# Sequence changes in a nanobody against a Planctomycetota protein

The target is a phospholipase/carboxylesterase/thioesterase domain-containing protein from a Planctomycetota bacterium.

Target sequence: MEDQPKRGSVPFEVDCPYTLVLPKGYDAGRAWPMVIALHGMGHTHDIMRRYVAPLLDRPWMWVFPRGVYPFEMRQPDKIRIGYAWYLYTGDQDALRESMRLSTQHLLDVQDVIRKDFAISDSAVIGFSQGGYLAGYVAPHNPERFKAAGCIGGRLKHEFMDDIPEGAAEKVALAQFHGGKDENVAPQLAREGLEKCAEAGFTDTKYFSDPEAGHEVSEKMVTDLGHWLERVLQ

Starting nanobody (VHH), numbered sequentially along the chain: QVQLVESGGGLVRTGGSLRLSCAASGSISRFSIYKWYRQAPGLQREWIATIGFNGGVDYASSVEGRFTGSRENEETVYLYLNNLEPEDTAVYYCEVVLADVSLDYWGQGTQVTVSS

Predicted complex (target, then binder):
Amino acid sequence: MEDQPKRGSVPFEVDCPYTLVLPKGYDAGRAWPMVIALHGMGHTHDIMRRYVAPLLDRPWMWVFPRGVYPFEMRQPDKIRIGYAWYLYTGDQDALRESMRLSTQHLLDVQDVIRKDFAISDSAVIGFSQGGYLAGYVAPHNPERFKAAGCIGGRLKHEFMDDIPEGAAEKVALAQFHGGKDENVAPQLAREGLEKCAEAGFTDTKYFSDPEAGHEVSEKMVTDLGHWLERVLQ
Amino acid sequence: QVQLVESGGGLVRTGGSLRLSCAASGSISRFSIYKWYRQAPGLQREWIATIGFNGGVDYASSVEGRFTGSRENEETVYLYLNNLEPEDTAVYYCEVVLADVSLDYWGQGTQVTVSS
């Protein structure tokens, strides 16, 4: 008689909202570049939209998805719900798998939008946790994204050992980082980008705001706009 | 740069108690998760407790009921070791996981020795 437990799983459906912002002067007669912008842990898609508000009138469609993992954020006088793309516990295999699953979700969001809107090229950017995820998404899907921007996170070069052949030559990477960031040290962020370049990424750029901490600063948004203009031409 | 220091170890008799502390000397994200491990000579490092950023604690079955974890703030957690046995002799390590920035740091460990 077998006394080992049996294990199984079933999928569970949740509603995962996103906000689509069309460019000023939108014309359905042409294809437009798309930027997917990923918020940090504990945030919502509305905060990320506010961060890049100065760029919303550029000739790009913007997509602000909300993270798929809700969690309670306890405060002295209330509990609120924050959202995450993955829940990091130090386990690297679990982290890689969770990034893969969140990547598939973002591809599905892109597919839903493609049903009603013509898209020419796409970039993915993100803040903090969203930056880590952006740096995973584009290199693993070079046919879907030509660029990834990491703001205040780290390009996790350790997870790029299994990207499609030729992806490093096709995908542009940029790091946007505060020189006073105490959460993700500037040296770690710079090293992450440098390791990607050593691994074969031919288009890498580092943008510093020496006076910023762990934040999306005005200078970073300005630099992001110029970089996106170049990579989405 | 985060530095993580365990303290409170020492020599104690069977049945005794100790309180271990883990303190970070740096800026710590509110999304910090602390984990306690131990390593006896010649054995692999064993996970023993996880203290979440909301204050919840999970324990390994080997210590549940005898050890209690608690969180004072983002920078400091404790592990209360009760009813100690010689088999609890080990170096005890603390890890902090900064979930929002996907970084983690380890302390150097504190020795706990339980005599008969």

All structures and binding outcomes here are computed predictions, with no experimental measurement behind them.

## S29A + V101Q

Modelled in complex with the target, the S29A + V101Q variant is seemingly a weaker binder than its parent, the starting sequence. In the parent, binder S29 in CDR1 only grazes target N183, while binder V101 in CDR3 packs against target N183 and V184 and hydrogen-bonds through its backbone to target Y132. The variant cannot be placed reliably on the target, so its contacts are unknown. Neither change is kept.

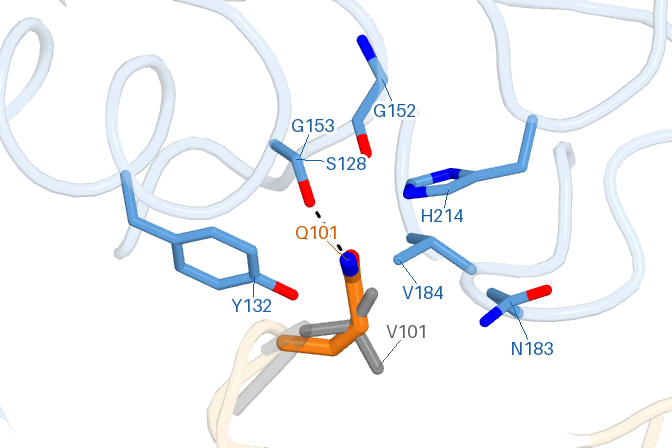
Binder V101Q is shown near target Y132, N183 and V184, with the old side chain gray, the new one orange and target residues blue. Each close-up shows one of several predicted models, with close polar atoms joined by dashes; the text follows the consensus of the predictions, so the two can differ.

## F31L + D100Q

With F31L + D100Q, predicted affinity for the target worsens. Binder F31 in CDR1 originally covers a hydrophobic patch of target M41, F71 and M73. Binder D100 in CDR3 also touches target M41, and its backbone hydrogen-bonds to target S128. A smaller leucine may cover the patch less well, but the variant yields no trustworthy binding geometry and the two effects cannot be separated. The parent sequence stands.

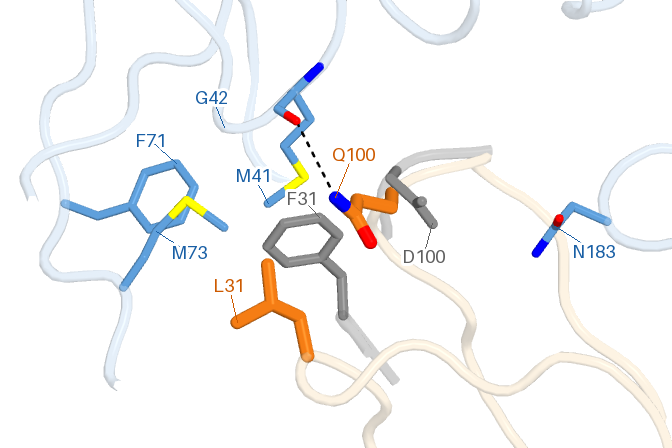
Binder F31L and D100Q are shown with target M41, F71, M73 and N183.

## A99M + V101T

A99M + V101T is predicted to stabilize the complex. In CDR3, binder A99 touches only target M41, whereas the longer, flexible methionine also reaches target L87. Threonine is close to valine in shape, and binder T101 preserves the contacts with target Y132, N183 and V184. Binder F53 loses its contact with target M41.

Wider hydrophobic coverage of the target loops is a plausible source of the gain, although neither change is tested alone. Both enter the parent sequence.

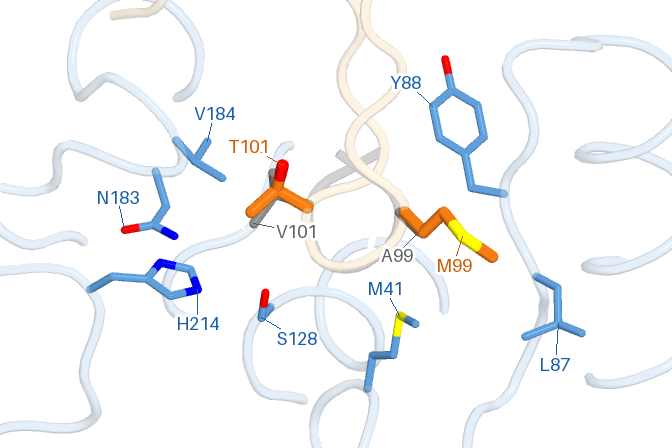
Binder A99M and V101T are shown with target M41, L87, N183 and V184.

## R30L + K35R

R30L + K35R greatly reduces computed target engagement relative to the parent sequence. Of these CDR1 residues, R30 makes only glancing contact with target R74, but K35 hydrogen-bonds to the backbone of target T89. Arginine keeps the positive charge, yet its broad guanidinium group may not fit where the lysine amine does. This remains conjecture, since two residues change and no dependable model of the complex emerges. The pair is discarded.

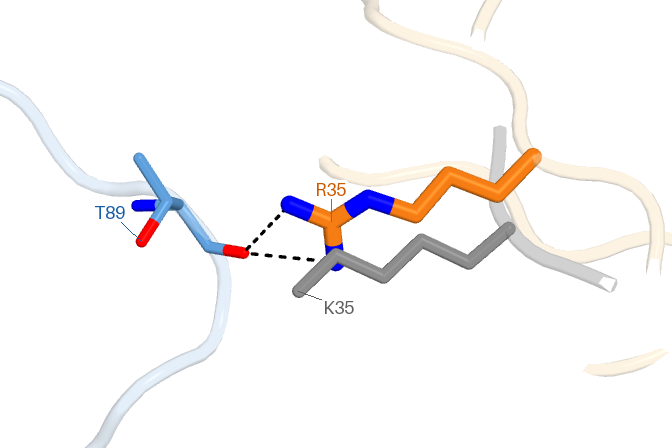
Binder K35R is shown beside target T89.

## S102W + Y105N

The S102W + Y105N variant is modelled as a much weaker binder. In the parent CDR3, S102 hydrogen-bonds to target Y86 and lies against target Y88 and Y132, while binder Y105 only brushes target N183 and L188. Tryptophan may be too bulky for the space among these tyrosines, but the variant's placement is uncertain and Y105N may contribute. Neither change is carried forward.

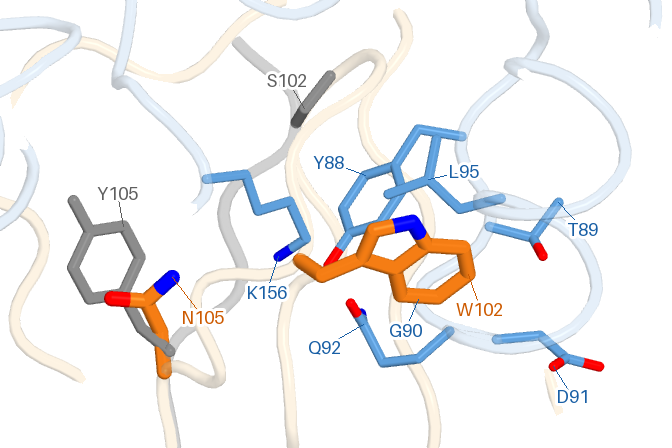
Binder S102W and Y105N, laid onto the parent's pose, are shown with target Y88, Q92, L95 and K156.

## S102N

With S102N alone, predicted affinity improves. Asparagine retains the serine's hydrogen bond to target Y86 and its packing with target Y88 and Y132, and adds packing against target Y86 and the helix residue L95. A modestly larger polar side chain appears to fill the site better without sacrificing hydrogen bonding. N102 joins the parent sequence.

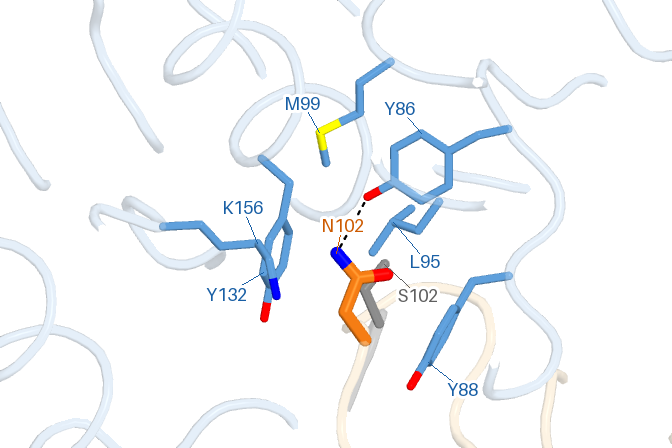
Binder S102N is shown among target Y86, Y88, L95 and Y132.

## F53H

F53H is predicted to destabilize the complex. At this CDR2 position, both rings pack against target F71, a strand residue, and elsewhere binder T101 gains packing with target Y132. The contacts alone do not explain the loss, though the smaller, more polar imidazole may be a poorer partner for a phenyl ring. F53 stays.

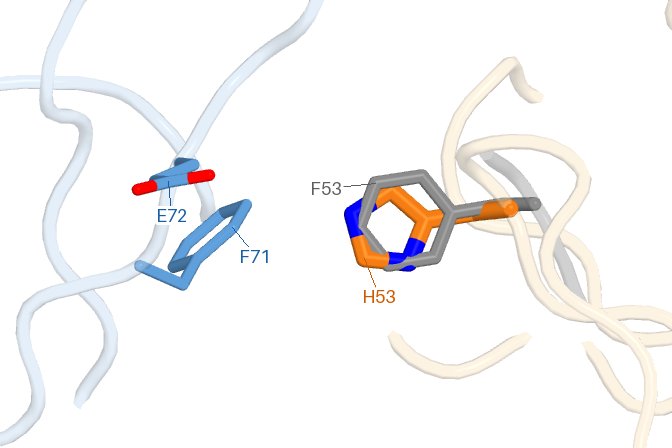
Binder F53H is shown beside target F71 and E72.

## L98I + N102D

L98I + N102D improves computed target engagement relative to the parent sequence. Binder residue 98 in CDR3 scarcely reaches target Y88 in either form, but residue 102 changes partners. Aspartate gives up the asparagine's contacts with target Y86, Y88 and L95 and forms salt bridges with target R154 and K156. It also hydrogen-bonds to target Y132 and, through its backbone, to target Q92.

The surrounding loop adjusts. Binder M99 gains a backbone-to-backbone hydrogen bond with target Y88, and the backbone of binder D100 bonds to target Y86. Binder T101 exchanges its hydrogen bond to target Y132 for packing and leaves target V184, while binder D104 loses packing with target Y88. Charge pairing and the new backbone bonds probably outweigh these losses, although a contribution from I98 cannot be excluded. Both changes enter the parent sequence.

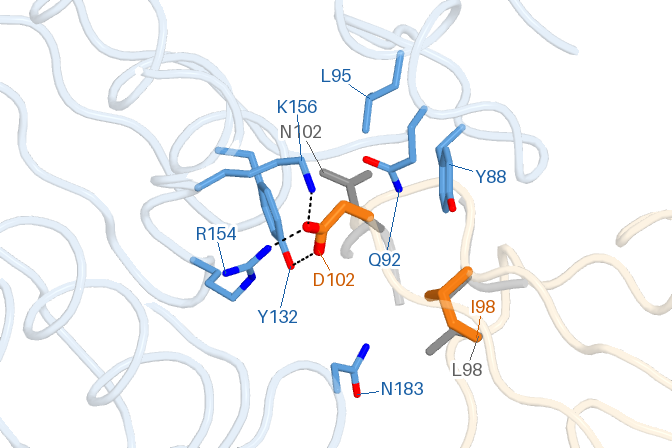
Binder L98I and N102D are shown with target Y88, Q92, Y132, R154 and K156.

## M99R + D104W

Modelled with the target, M99R + D104W is seemingly a far weaker binder. Unlike methionine, binder R99 does not pack against target L87 or Y88, though it still touches target M41 and hydrogen-bonds to the target Y88 backbone. The backbone pairing at position 99 disappears, as does the bond from binder D100 to target Y86. Binder residue 104 in CDR3 remains peripheral.

A charged group probably suits this hydrophobic surface poorly, though the tryptophan may share responsibility. New contacts from binder T101 and D102 do not compensate, and the parent sequence is retained.

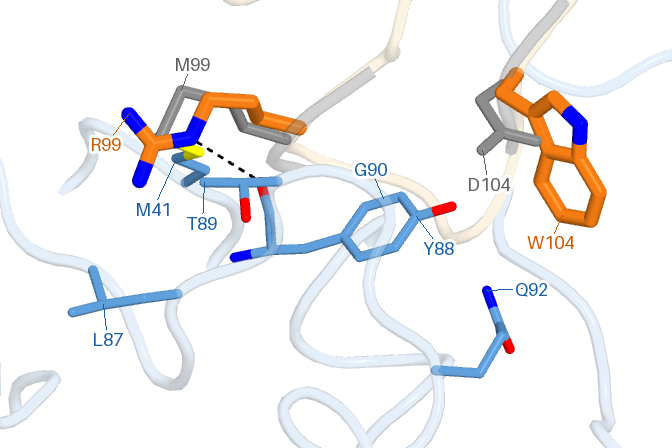
Binder M99R and D104W are shown with target M41, L87, Y88 and Q92.

## S29K

With S29K, predicted affinity worsens. The lysine packs against target N183, which the serine hardly reaches, so the contacts offer no clear cause. Confining a flexible, charged side chain without a salt bridge may cost more than the packing returns. S29 is kept.

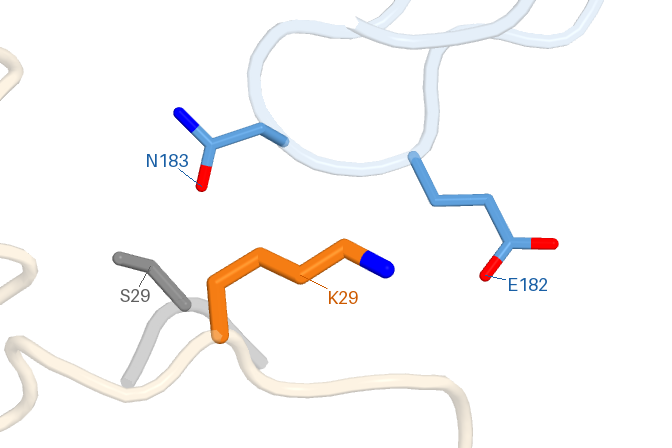
Binder S29K is shown near target E182 and N183.

## K35T + M99V

K35T + M99V is predicted to destabilize the complex severely. Binder T35 loses the lysine's hydrogen bond to target T89 and finds no consistent partner, presumably because it is too short. Binder V99 keeps contact with target M41 and L87 and the backbone pairing with target Y88, but no longer packs against that tyrosine. Binder D102 also loses its bond to target Q92. Either shortened side chain could account for the decline, and both are dropped.

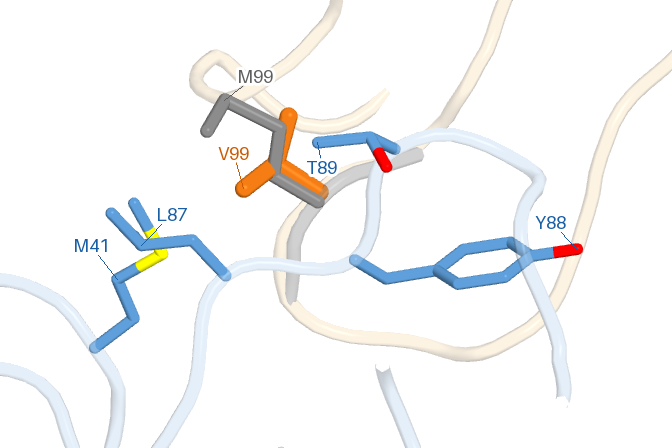
Binder M99V is shown with target M41, L87, Y88 and T89.

## F31V + L103I

F31V + L103I sharply reduces computed target engagement. Binder V31 still touches target M41 and F71 but falls short of target M73. In CDR3, I103 trades the leucine's packing against target L188, a helix residue, for scattered marginal contacts. The backbone bonds from binder M99 to target Y88 and from binder D100 to target Y86 also vanish.

New contacts from binder V2, S27 and S29 around target E182 and N183 do not make up the difference. Both changes preserve hydrophobic character, which suggests that shape matters too. The parent sequence stands.

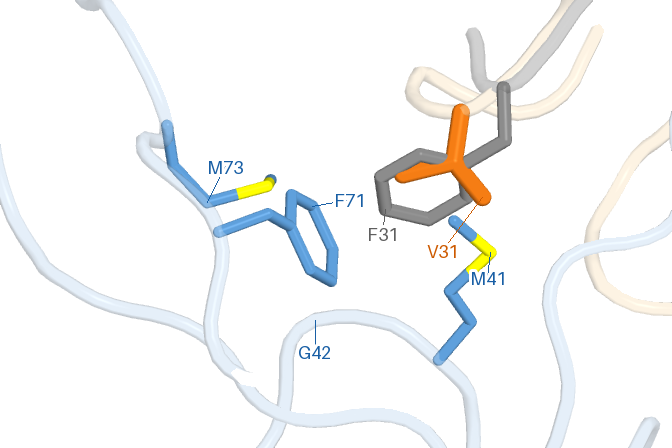
Binder F31V is shown with target M41, G42, F71 and M73.

## S27H + F53Y

The modelled S27H + F53Y variant is seemingly no different from its parent as a binder. Binder H27 in CDR1 maintains packing with target E182 and adds a hydrogen bond to target N183. Binder Y53 stays against target F71 and adds a hydrogen bond to the backbone of target E72. Such bonds may merely replace those the polar groups would make with water. The changes are not adopted.

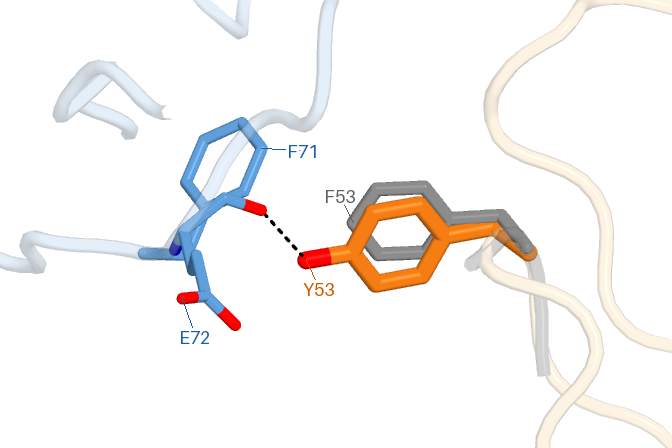
Binder F53Y is shown beside target F71 and E72.

## D102E

With D102E, predicted affinity worsens greatly. Glutamate keeps the salt bridge to target K156 but loses the one to target R154, and it returns to the contacts with target Y86, Y88 and L95 that asparagine makes. Binder T101 recovers earlier contacts, while binder M99 and D100 lose their backbone bonds to target Y88 and Y86. Because the charge is unchanged, the extra methylene group is the likely cause, apparently shifting how the loop sits. D102 is retained.

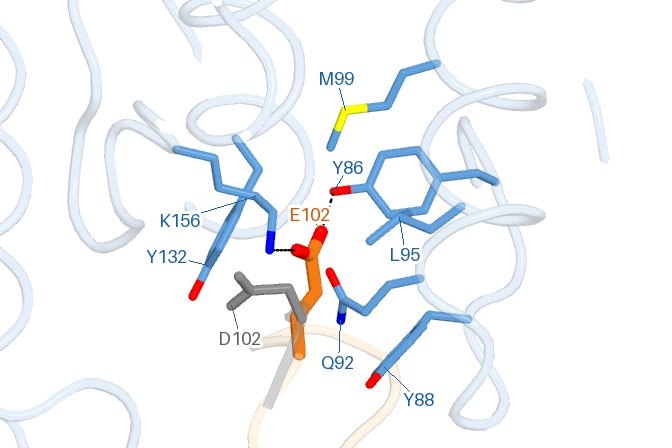
Binder D102E is shown among target Y86, Y88, L95, Y132 and K156.

## F31M + D102T

F31M + D102T is expected to destabilize the complex strongly. Binder M31 touches target M41 and F71 but misses target M73. Neutral T102 of the binder forfeits the salt bridges to target R154 and K156, instead hydrogen-bonding to target Y86 and packing among the nearby tyrosines and L95. The backbone bonds of binder M99 and D100 are again lost. Either change could be costly, and neither is kept.

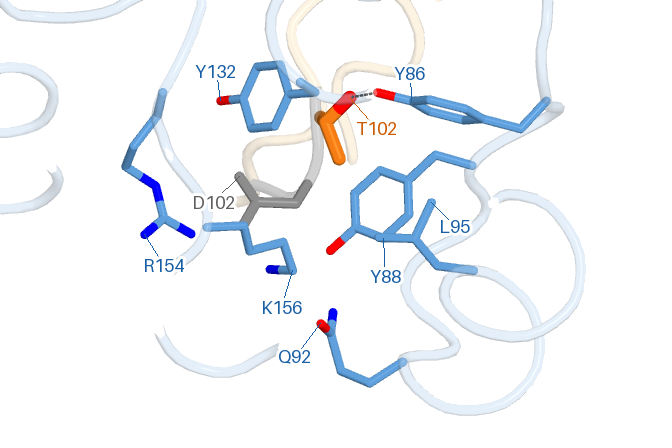
Binder D102T is shown with target Y86, Y88, Y132, R154 and K156.

## L98I + A99M + V101T + S102D

The best design overall carries L98I + A99M + V101T + S102D, with position 102 reached by way of asparagine. It is predicted to bind far better than the starting nanobody, although confidence in its modelled interface is only moderate.

Final sequence: QVQLVESGGGLVRTGGSLRLSCAASGSISRFSIYKWYRQAPGLQREWIATIGFNGGVDYASSVEGRFTGSRENEETVYLYLNNLEPEDTAVYYCEVVIMDTDLDYWGQGTQVTVSS

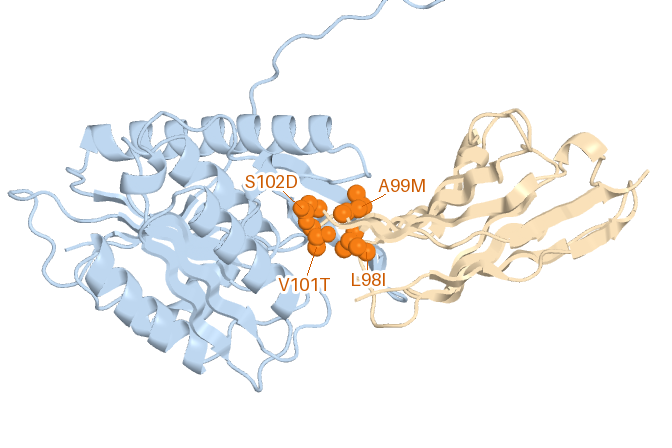
The whole final complex is shown with the target pale blue, the binder pale orange and the side chains that differ from the start as orange spheres.

The predictions favor a CDR3 whose backbone bonds to target Y86 and Y88, with a short acidic side chain, binder D102, facing target R154 and K156. They favor a long hydrophobic residue, binder M99, across target M41, L87 and Y88. Alongside these, binder V97 rests on target Y88 to G90, a compact T101 on target Y132, and L103 on target L188.

Outside CDR3, the preferred designs keep binder F31 on target M41, F71 and M73, binder K35 within reach of the target T89 backbone, and phenylalanine or perhaps tyrosine at binder position 53. Single changes support the preferences at positions 53 and 102, whereas those at 31, 35, 99, 101 and 103 rest on paired changes.

The predictions argue against glutamate at binder position 102, histidine at 53 and lysine at 29. More tentatively, they disfavor great bulk at 102, a charged or shorter residue at 99, a smaller nonaromatic residue at 31 and replacement of K35. On this target, an added contact or a chemically conservative change is no assurance of better predicted binding.